Mutating a minibinder against D-alanine--poly(phosphoribitol) ligase subunit 2

The target was D-alanine--poly(phosphoribitol) ligase subunit 2 from Actinomycetes.

Target sequence: MTDQHERTIEEITRFLTDALRRPIGPDDDYFALGLVDSLFALELVTYVEERFSLTVEVEDLDLDSFRTAHRLTAFVLGKTGSDEPTRIHADDH

Starting minibinder sequence: MSREEGIAAAVRFAGRYAEQHGIDDAEEALRRYLRENGFDPADIDRIMPEVIEAYYREYGPPPQ

Predicted complex (target, then binder):
């Protein structure tokens, strides 16, 4: 659970860092920072559909979900939540 | 991702939104859709020529 979340947010953060050519933290709002325009949100739709094998429906597009890596990760995991275990690993410690 | 993939997504959403709401004008449909989803009007105007060109390429040009 937590490891999947961390892998996903790392991957999305890496993608954003590469796309925007500057370090992007998980909670950096790259729209509020003026780094991107509205077309970038639509590019992110295509990215997450391909990378995470999901379909973003017309009703799913909400710009607030795409404003940070953290929110985009939550959207992706919610969309793929077919394995919606609790928020914890199945591993015991 | 590339700009082309963002344009393709916009075309997909414009078509579906127009169908859902019975809108005959693809440009009107896309403008409404993007505004409803928080897109800034200036940004909408900026991307519209490319999106509409791609839309007509997929579905054919408007009637003369």
């Amino acid at each position: 659970m937590t490891d999947q979340h961390e892998r996903t947010i790392e991957e999305i953060t890496r993608f954003l860092t590469d796309a925007l050519r500057r370090p992007i933290g998980p909670d950096d709002d790259y729209f509020a920072l003026g780094l991107v325009d509205s077309l970038f949100a639509l590019e992110l739709v295509t990215y997450v559909e391909e990378r995470f094998s999901l379909t973003v429906e017309v009703e799913d597009l909400d710009l607030d979900s795409f404003r940070t890596a953290h929110r985009l990760t939550a959207f992706v995991l919610g969309k793929t939540g077919s394995d919606e275990p609790t928020r914890i690993h199945a591993d015991d410690h | 991702m590339s700009r082309e993939e963002g344009i393709a997504a916009a075309v997909r959403f414009a078509g579906r939104y127009a169908e859902q709401h019975g809108i005959d004008d693809a440009e009107e449909a896309l403008r409404r859709y993007l505004r409803e989803n928080g897109f800034d009007p200036a940004d909408i105007d900026r991307i519209m020529p490319e999106v509409i060109e791609a839309y007509y390429r997929e579905y054919g040009p408007p009637p003369q």

All structures and binding outcomes described here were computed by a prediction model, and none was measured.

Under M1P, predicted affinity for the target went up. The methionine in the binder's N-terminal loop had only grazed target F15 and E43, whereas proline rested against target F15 and Y47. Its compact, rigid ring probably suited these aromatic side chains better than a flexible chain did. This candidate became the parent, the design on which further mutations were made.

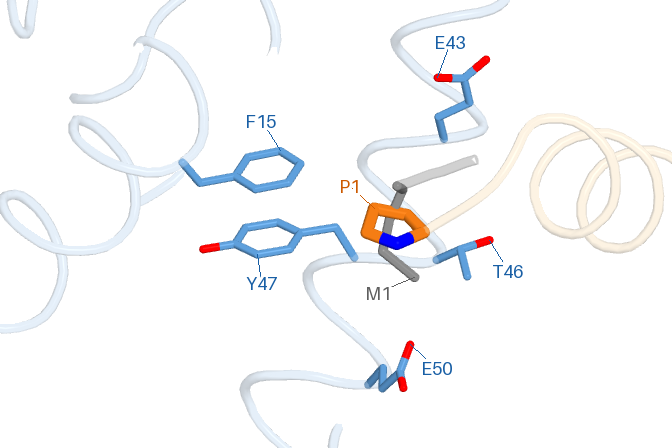
M1P near target F15, E43, T46, Y47 and E50, with the old side chain in gray, the new one in orange and target residues in blue. Only one of the repeated predictions is pictured each time, with dashes for its possible hydrogen bonds; a bond that most other predictions lack is treated as absent in the text.

The A10L variant looked like a far worse binder than the parent in the prediction. A10, in the binder's first helix, lay in light contact with target L42, and with leucine there the binder could not be placed reliably on the target. The likely reason was a lack of room for anything much larger than a methyl group. Alanine was kept.

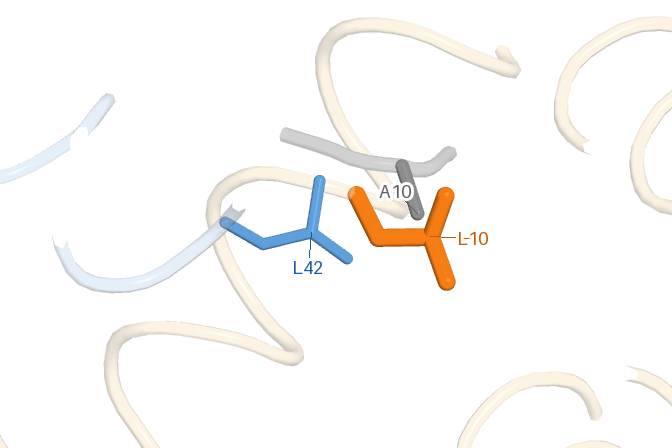
A10L beside target L42.

The next candidate carried D43K, and it was predicted to bind far more loosely than the parent. In the binder's third helix, D43 had lain against target S38 and hydrogen-bonded to it. The lysine variant gave no dependable model of the complex. A short carboxylate readily accepts a hydrogen bond from serine, a role that the long, positive lysine presumably could not fill. The mutation was discarded.

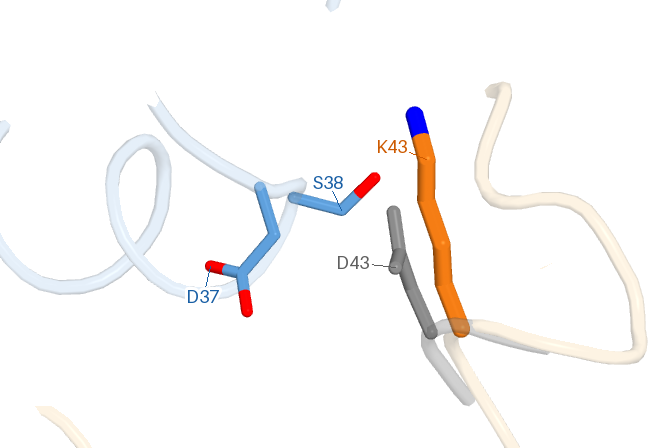
D43K laid onto the parent's pose, with target D37 and S38.

Under F39Y, modelled affinity fell sharply. F39, in the loop between the binder's second and third helices, had nestled among target S38, A41, L61 and L63. With tyrosine, no convincing bound arrangement emerged. The two residues differ only by a hydroxyl, which suggested that this largely nonpolar site lacked either the space or a hydrogen-bonding partner for it. Phenylalanine stayed.

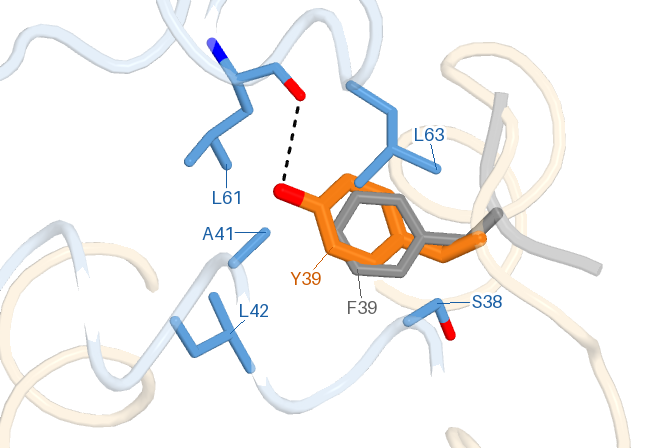
F39Y among target S38, A41, L42, L61 and L63.

The I7V variant looked like neither a better nor a worse binder than the parent in the model. Isoleucine in the binder's first helix had only brushed target L39, and valine, though smaller, made fuller contact with it. Either branched, nonpolar side chain seemed adequate there, and the parent retained I7.

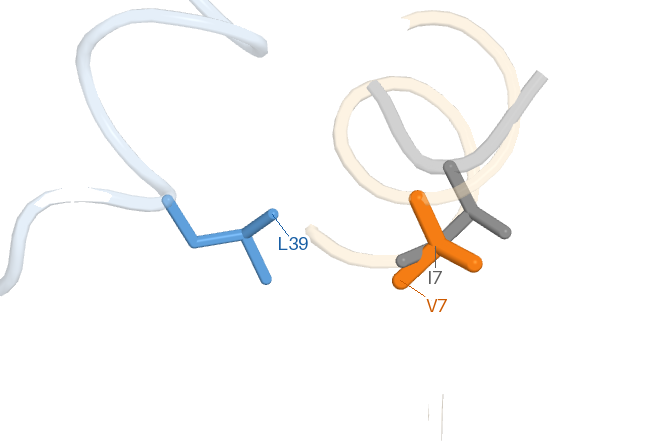
I7V next to target L39.

With F13Y, the resulting design was a much looser predicted binder than the parent. From the binder's first helix, F13 had reached a hydrophobic patch formed by target L42, V45, V56, V58 and L61. Tyrosine left the binder's placement uncertain. Burying a hydroxyl among aliphatic side chains costs it its bonds to water, which may have been the difficulty. The mutation was dropped.

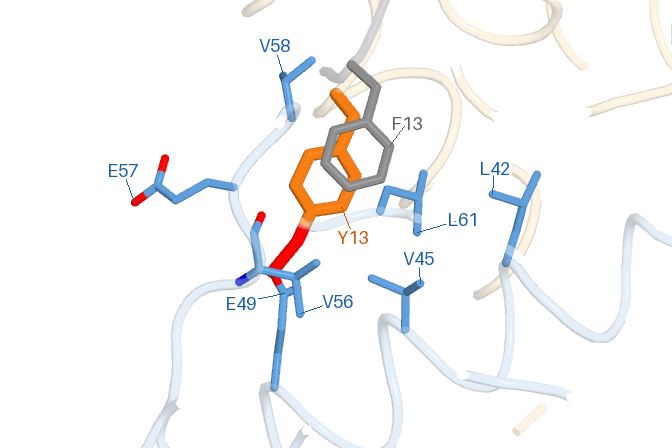
F13Y with target L42, V45, E49, V56, E57, V58 and L61.

Under P1I, computed affinity dropped steeply. Proline had held the binder's N terminus against target F15 and Y47, but isoleucine yielded no trustworthy complex. Nonpolar character alone was apparently insufficient here, although the contacts did not explain so large a loss from one terminal residue. P1 remained.

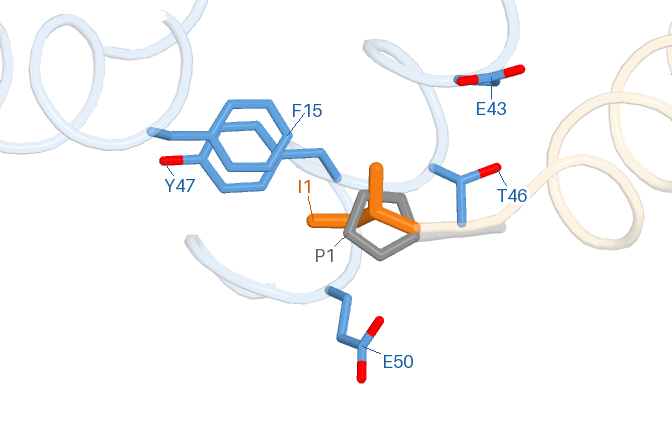
P1I laid onto the parent's pose, with target F15, E43, T46, Y47 and E50.

The F13V variant looked like a worse binder than the parent in the prediction. Valine kept the contact with target L42 but lost those with V45, V56, V58 and L61. Elsewhere, binder R16 gained a salt bridge to target E49, binder R3 left target L39, and binder E5 moved away from target T46 and the like-charged E50. Valine was probably too short to reach across the patch, and it was not adopted.

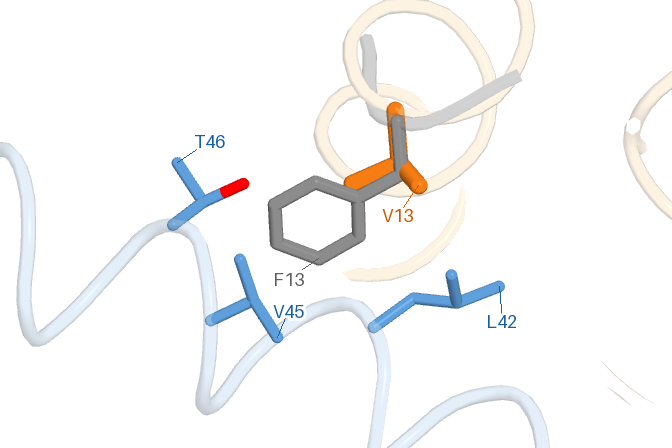
F13V with target L42, V45 and T46, the parent laid onto the new pose.

When D43R was evaluated, the result was a far looser predicted binder than the parent. The model found no reliable way to seat the variant, which lacked the aspartate that had bonded to target S38. Arginine thus fared as lysine had, suggesting that long, positive side chains did not suit this position, though the effects of length and charge could not be separated. D43 was retained.

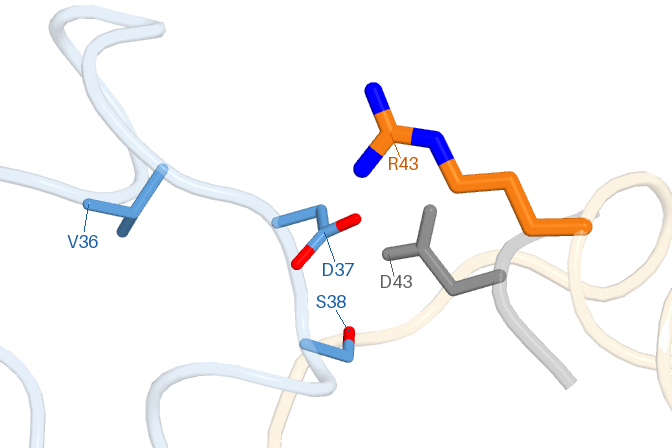
D43R laid onto the parent's pose, with target V36, D37 and S38.

Under Y33M, predicted affinity held steady. Y33, in the binder's second helix, had lain against target V58 and L61 and hydrogen-bonded to the V58 backbone. Methionine only skimmed those residues, and binder F39 lost touch with target L61. However, binder R16 gained a hydrogen bond to the backbone of target V56, and binder Y17 met target V58. These gains may have offset the losses. The parent was unchanged.

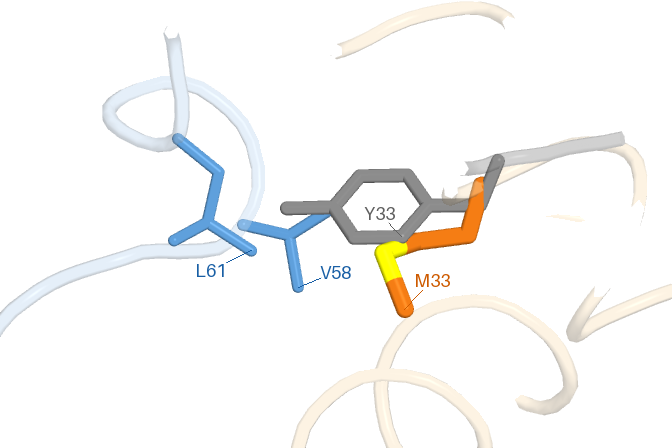
Y33M beside target V58 and L61.

The F13L variant looked like a better binder than the parent in the model. Of the hydrophobic patch that phenylalanine had covered, leucine kept only target V56, but binder A9 now met target V45 and binder Y17 met target V58. Leucine, longer than valine and less bulky than an aromatic ring, perhaps let the first helix settle while still reaching V56. The fit of the whole helix seemed to matter more than one residue's contacts. F13L was carried forward.

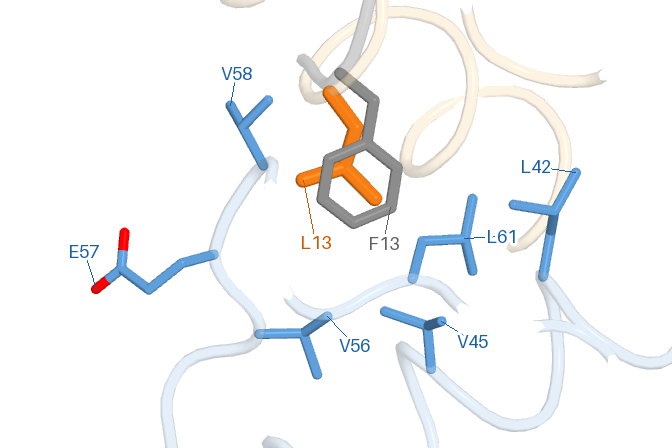
F13L among target L42, V45, V56, E57, V58 and L61.

The next mutation was I47N, and the resulting design was predicted to bind far more tightly than the parent. Isoleucine in the binder's third helix had made only glancing contact with target L39 and L42. Asparagine lay against L39 and hydrogen-bonded to target D37. The backbone of binder D40 also gained a hydrogen bond to target S38, while binder A9 lost target V45. The amide probably helped by offering a donor to the target's carboxylate, and this candidate became the parent.

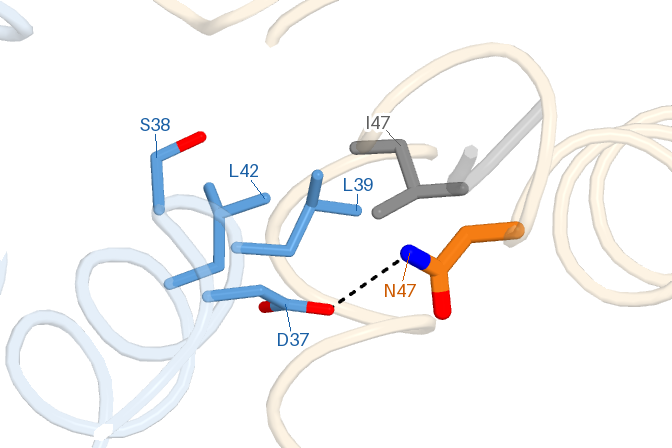
I47N with target D37, S38, L39 and L42.

Under R16K, computed affinity stayed about level. Arginine in the binder's first helix had leaned on target V58, and lysine did the same. The contact probably depended on the aliphatic stem that both side chains share, more than on the charged tip. The parent kept R16.

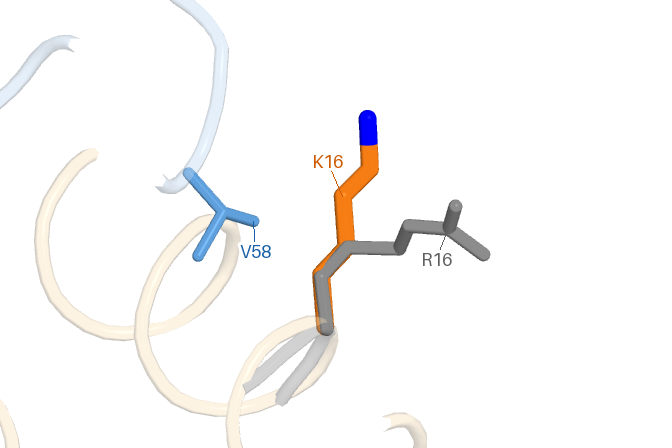
R16K next to target V58.

The P1S+Y33M variant was predicted to be neither a better nor a worse binder than the parent. Serine gave up proline's contacts with target F15, E43, T46 and Y47. Methionine kept target L61 but lost both the packing and the hydrogen bond at V58. In return, binder S2 hydrogen-bonded to target E43, binder L13 reached target L61, and binder N37 bonded to the backbone of that same leucine. Neighboring residues again seemed to compensate, and neither mutation was kept.

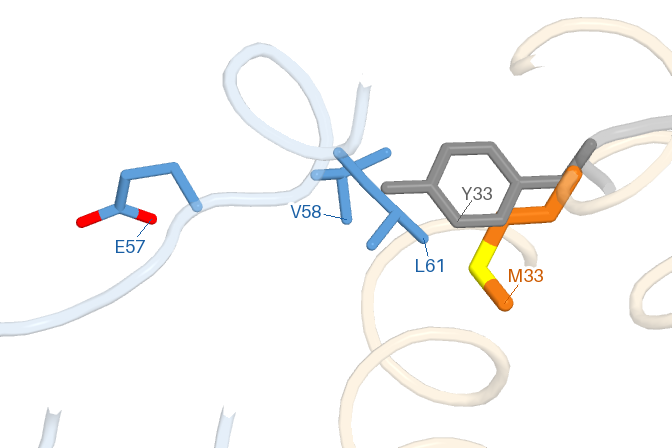
Y33M from the P1S+Y33M candidate, with target E57, V58 and L61.

The pair E5L+D40P gave a tighter predicted binder than the parent. In the binder's first helix, leucine preserved the packing against target T46 and removed a negative charge near target E50, although a backbone hydrogen bond to T46 disappeared. Proline in the binder's loop lost the backbone hydrogen bond to target S38 and only grazed S38 and L63. Binder P1 also slipped off target T46 and Y47. Relief of charge repulsion or a stiffer loop could have helped, but neither mutation was tested alone. Both were carried forward.

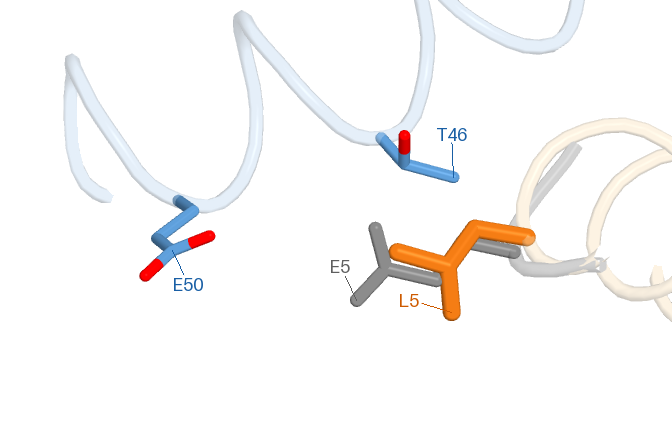
E5L from the E5L+D40P candidate, with target T46 and E50.

Under R3L, predicted affinity went down sharply. Arginine and leucine alike, near the start of the binder's first helix, made only marginal contact with target E43. Binder L5 even gained a backbone hydrogen bond to target T46, and binder A9 met target L42 and V45, so the contacts did not account for the loss. A longer-range attraction between arginine and the acidic target was one possibility. R3 stayed.

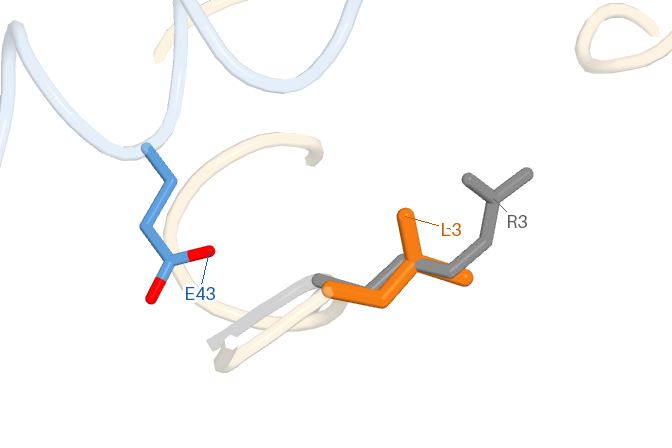
R3L near target E43.

The Y33F variant looked like a much worse binder than the parent in the model. The ring still lay against target V58 and L61, but the hydrogen bond to the V58 backbone went with the hydroxyl. Methionine had lacked that bond too, yet was tolerated in earlier parents, where new contacts formed nearby. None appeared with phenylalanine, suggesting that a rigid ring here needed its hydroxyl. Tyrosine was kept.

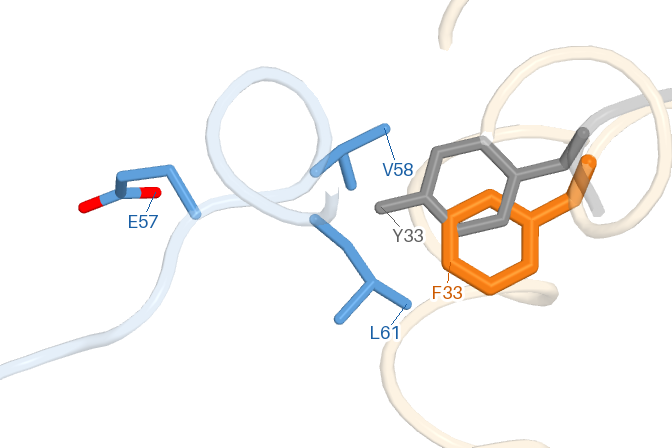
Y33F with target E57, V58 and L61.

The reversion N47I produced a far looser predicted binder than the parent. Isoleucine maintained contact with target L39 but could not hydrogen-bond to target D37, and binder F39 lost its hold on target L39 and A41. New contacts from binder R3 to target L39 and from binder A9 to target V45 did not make up the difference. This supported the inferred role of the amide, and N47 remained.

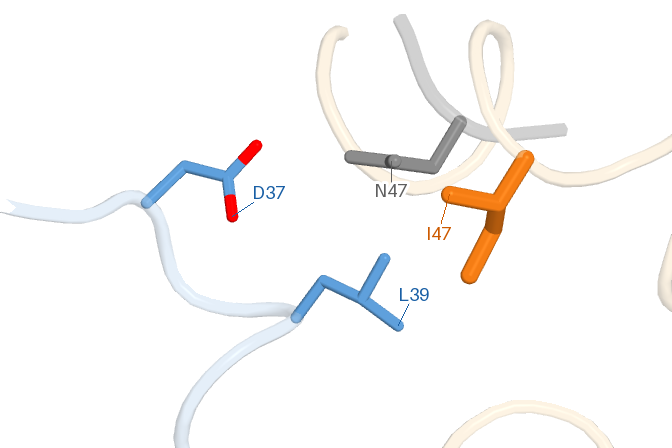
N47I beside target D37 and L39.

Under P1D+N47S, modelled affinity fell a long way. Aspartate found no stable partner where proline had rested on target F15 and A19. Serine still touched target L39 but made no hydrogen bond to D37, perhaps being too short. Binder L5 gained a backbone hydrogen bond to target T46, and binder A9 met target V45. Either mutation could have caused the decline, and both were rejected.

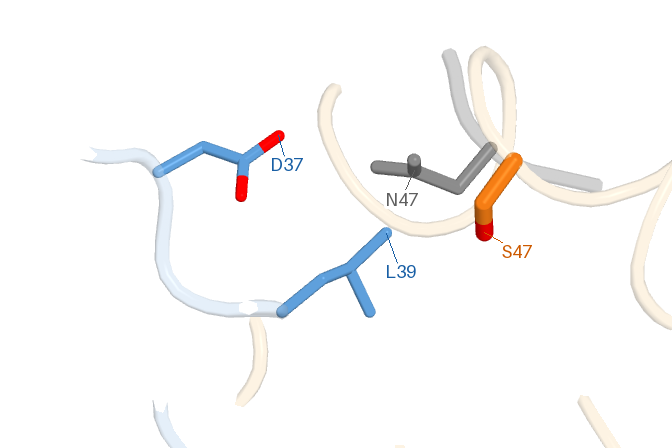
N47S from the P1D+N47S candidate, with target D37 and L39.

The best design overall was therefore M1P+E5L+F13L+D40P+I47N. It was predicted to bind far better than the starting design, and its interface was modelled with confidence.

Final sequence: PSRELGIAAAVRLAGRYAEQHGIDDAEEALRRYLRENGFPPADIDRNMPEVIEAYYREYGPPPQ

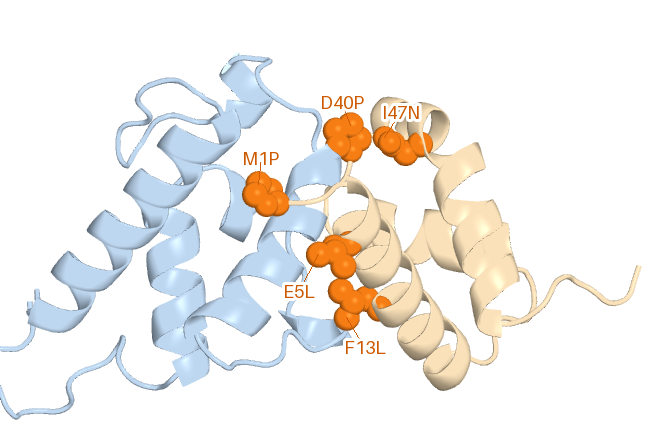
The whole final complex, with the target in pale blue, the binder in pale orange and the side chains that differ from the start as orange spheres.

The predictions favored a binder that covered the target's nonpolar surface with carefully sized side chains. Binder F39 lay among target S38, L39, A41, L42, L61 and L63, the small binder A10 faced target L42, and binder L13 reached target V56, doing better than either phenylalanine or valine. Binder Y33 combined packing on target V58 and L61 with a hydrogen bond to the V58 backbone, supported by binder R16, Y17 and N37. At the N terminus, proline suited target F15.

Around this core, the predictions favored specific polar partners: binder N47 for target D37, and binder D43 for target S38. Binder R12 and R46 formed salt bridges with target E49 and D37, respectively, though neither was varied. Binder L5 and P40 were favored as a pair, while positions 7 and 16 tolerated conservative changes. The binder changes to avoid were added bulk at position 10, tyrosine at 13 or 39, phenylalanine at 33, a long positive side chain at 43, loss of the amide at 47, isoleucine at 1 and leucine in place of R3.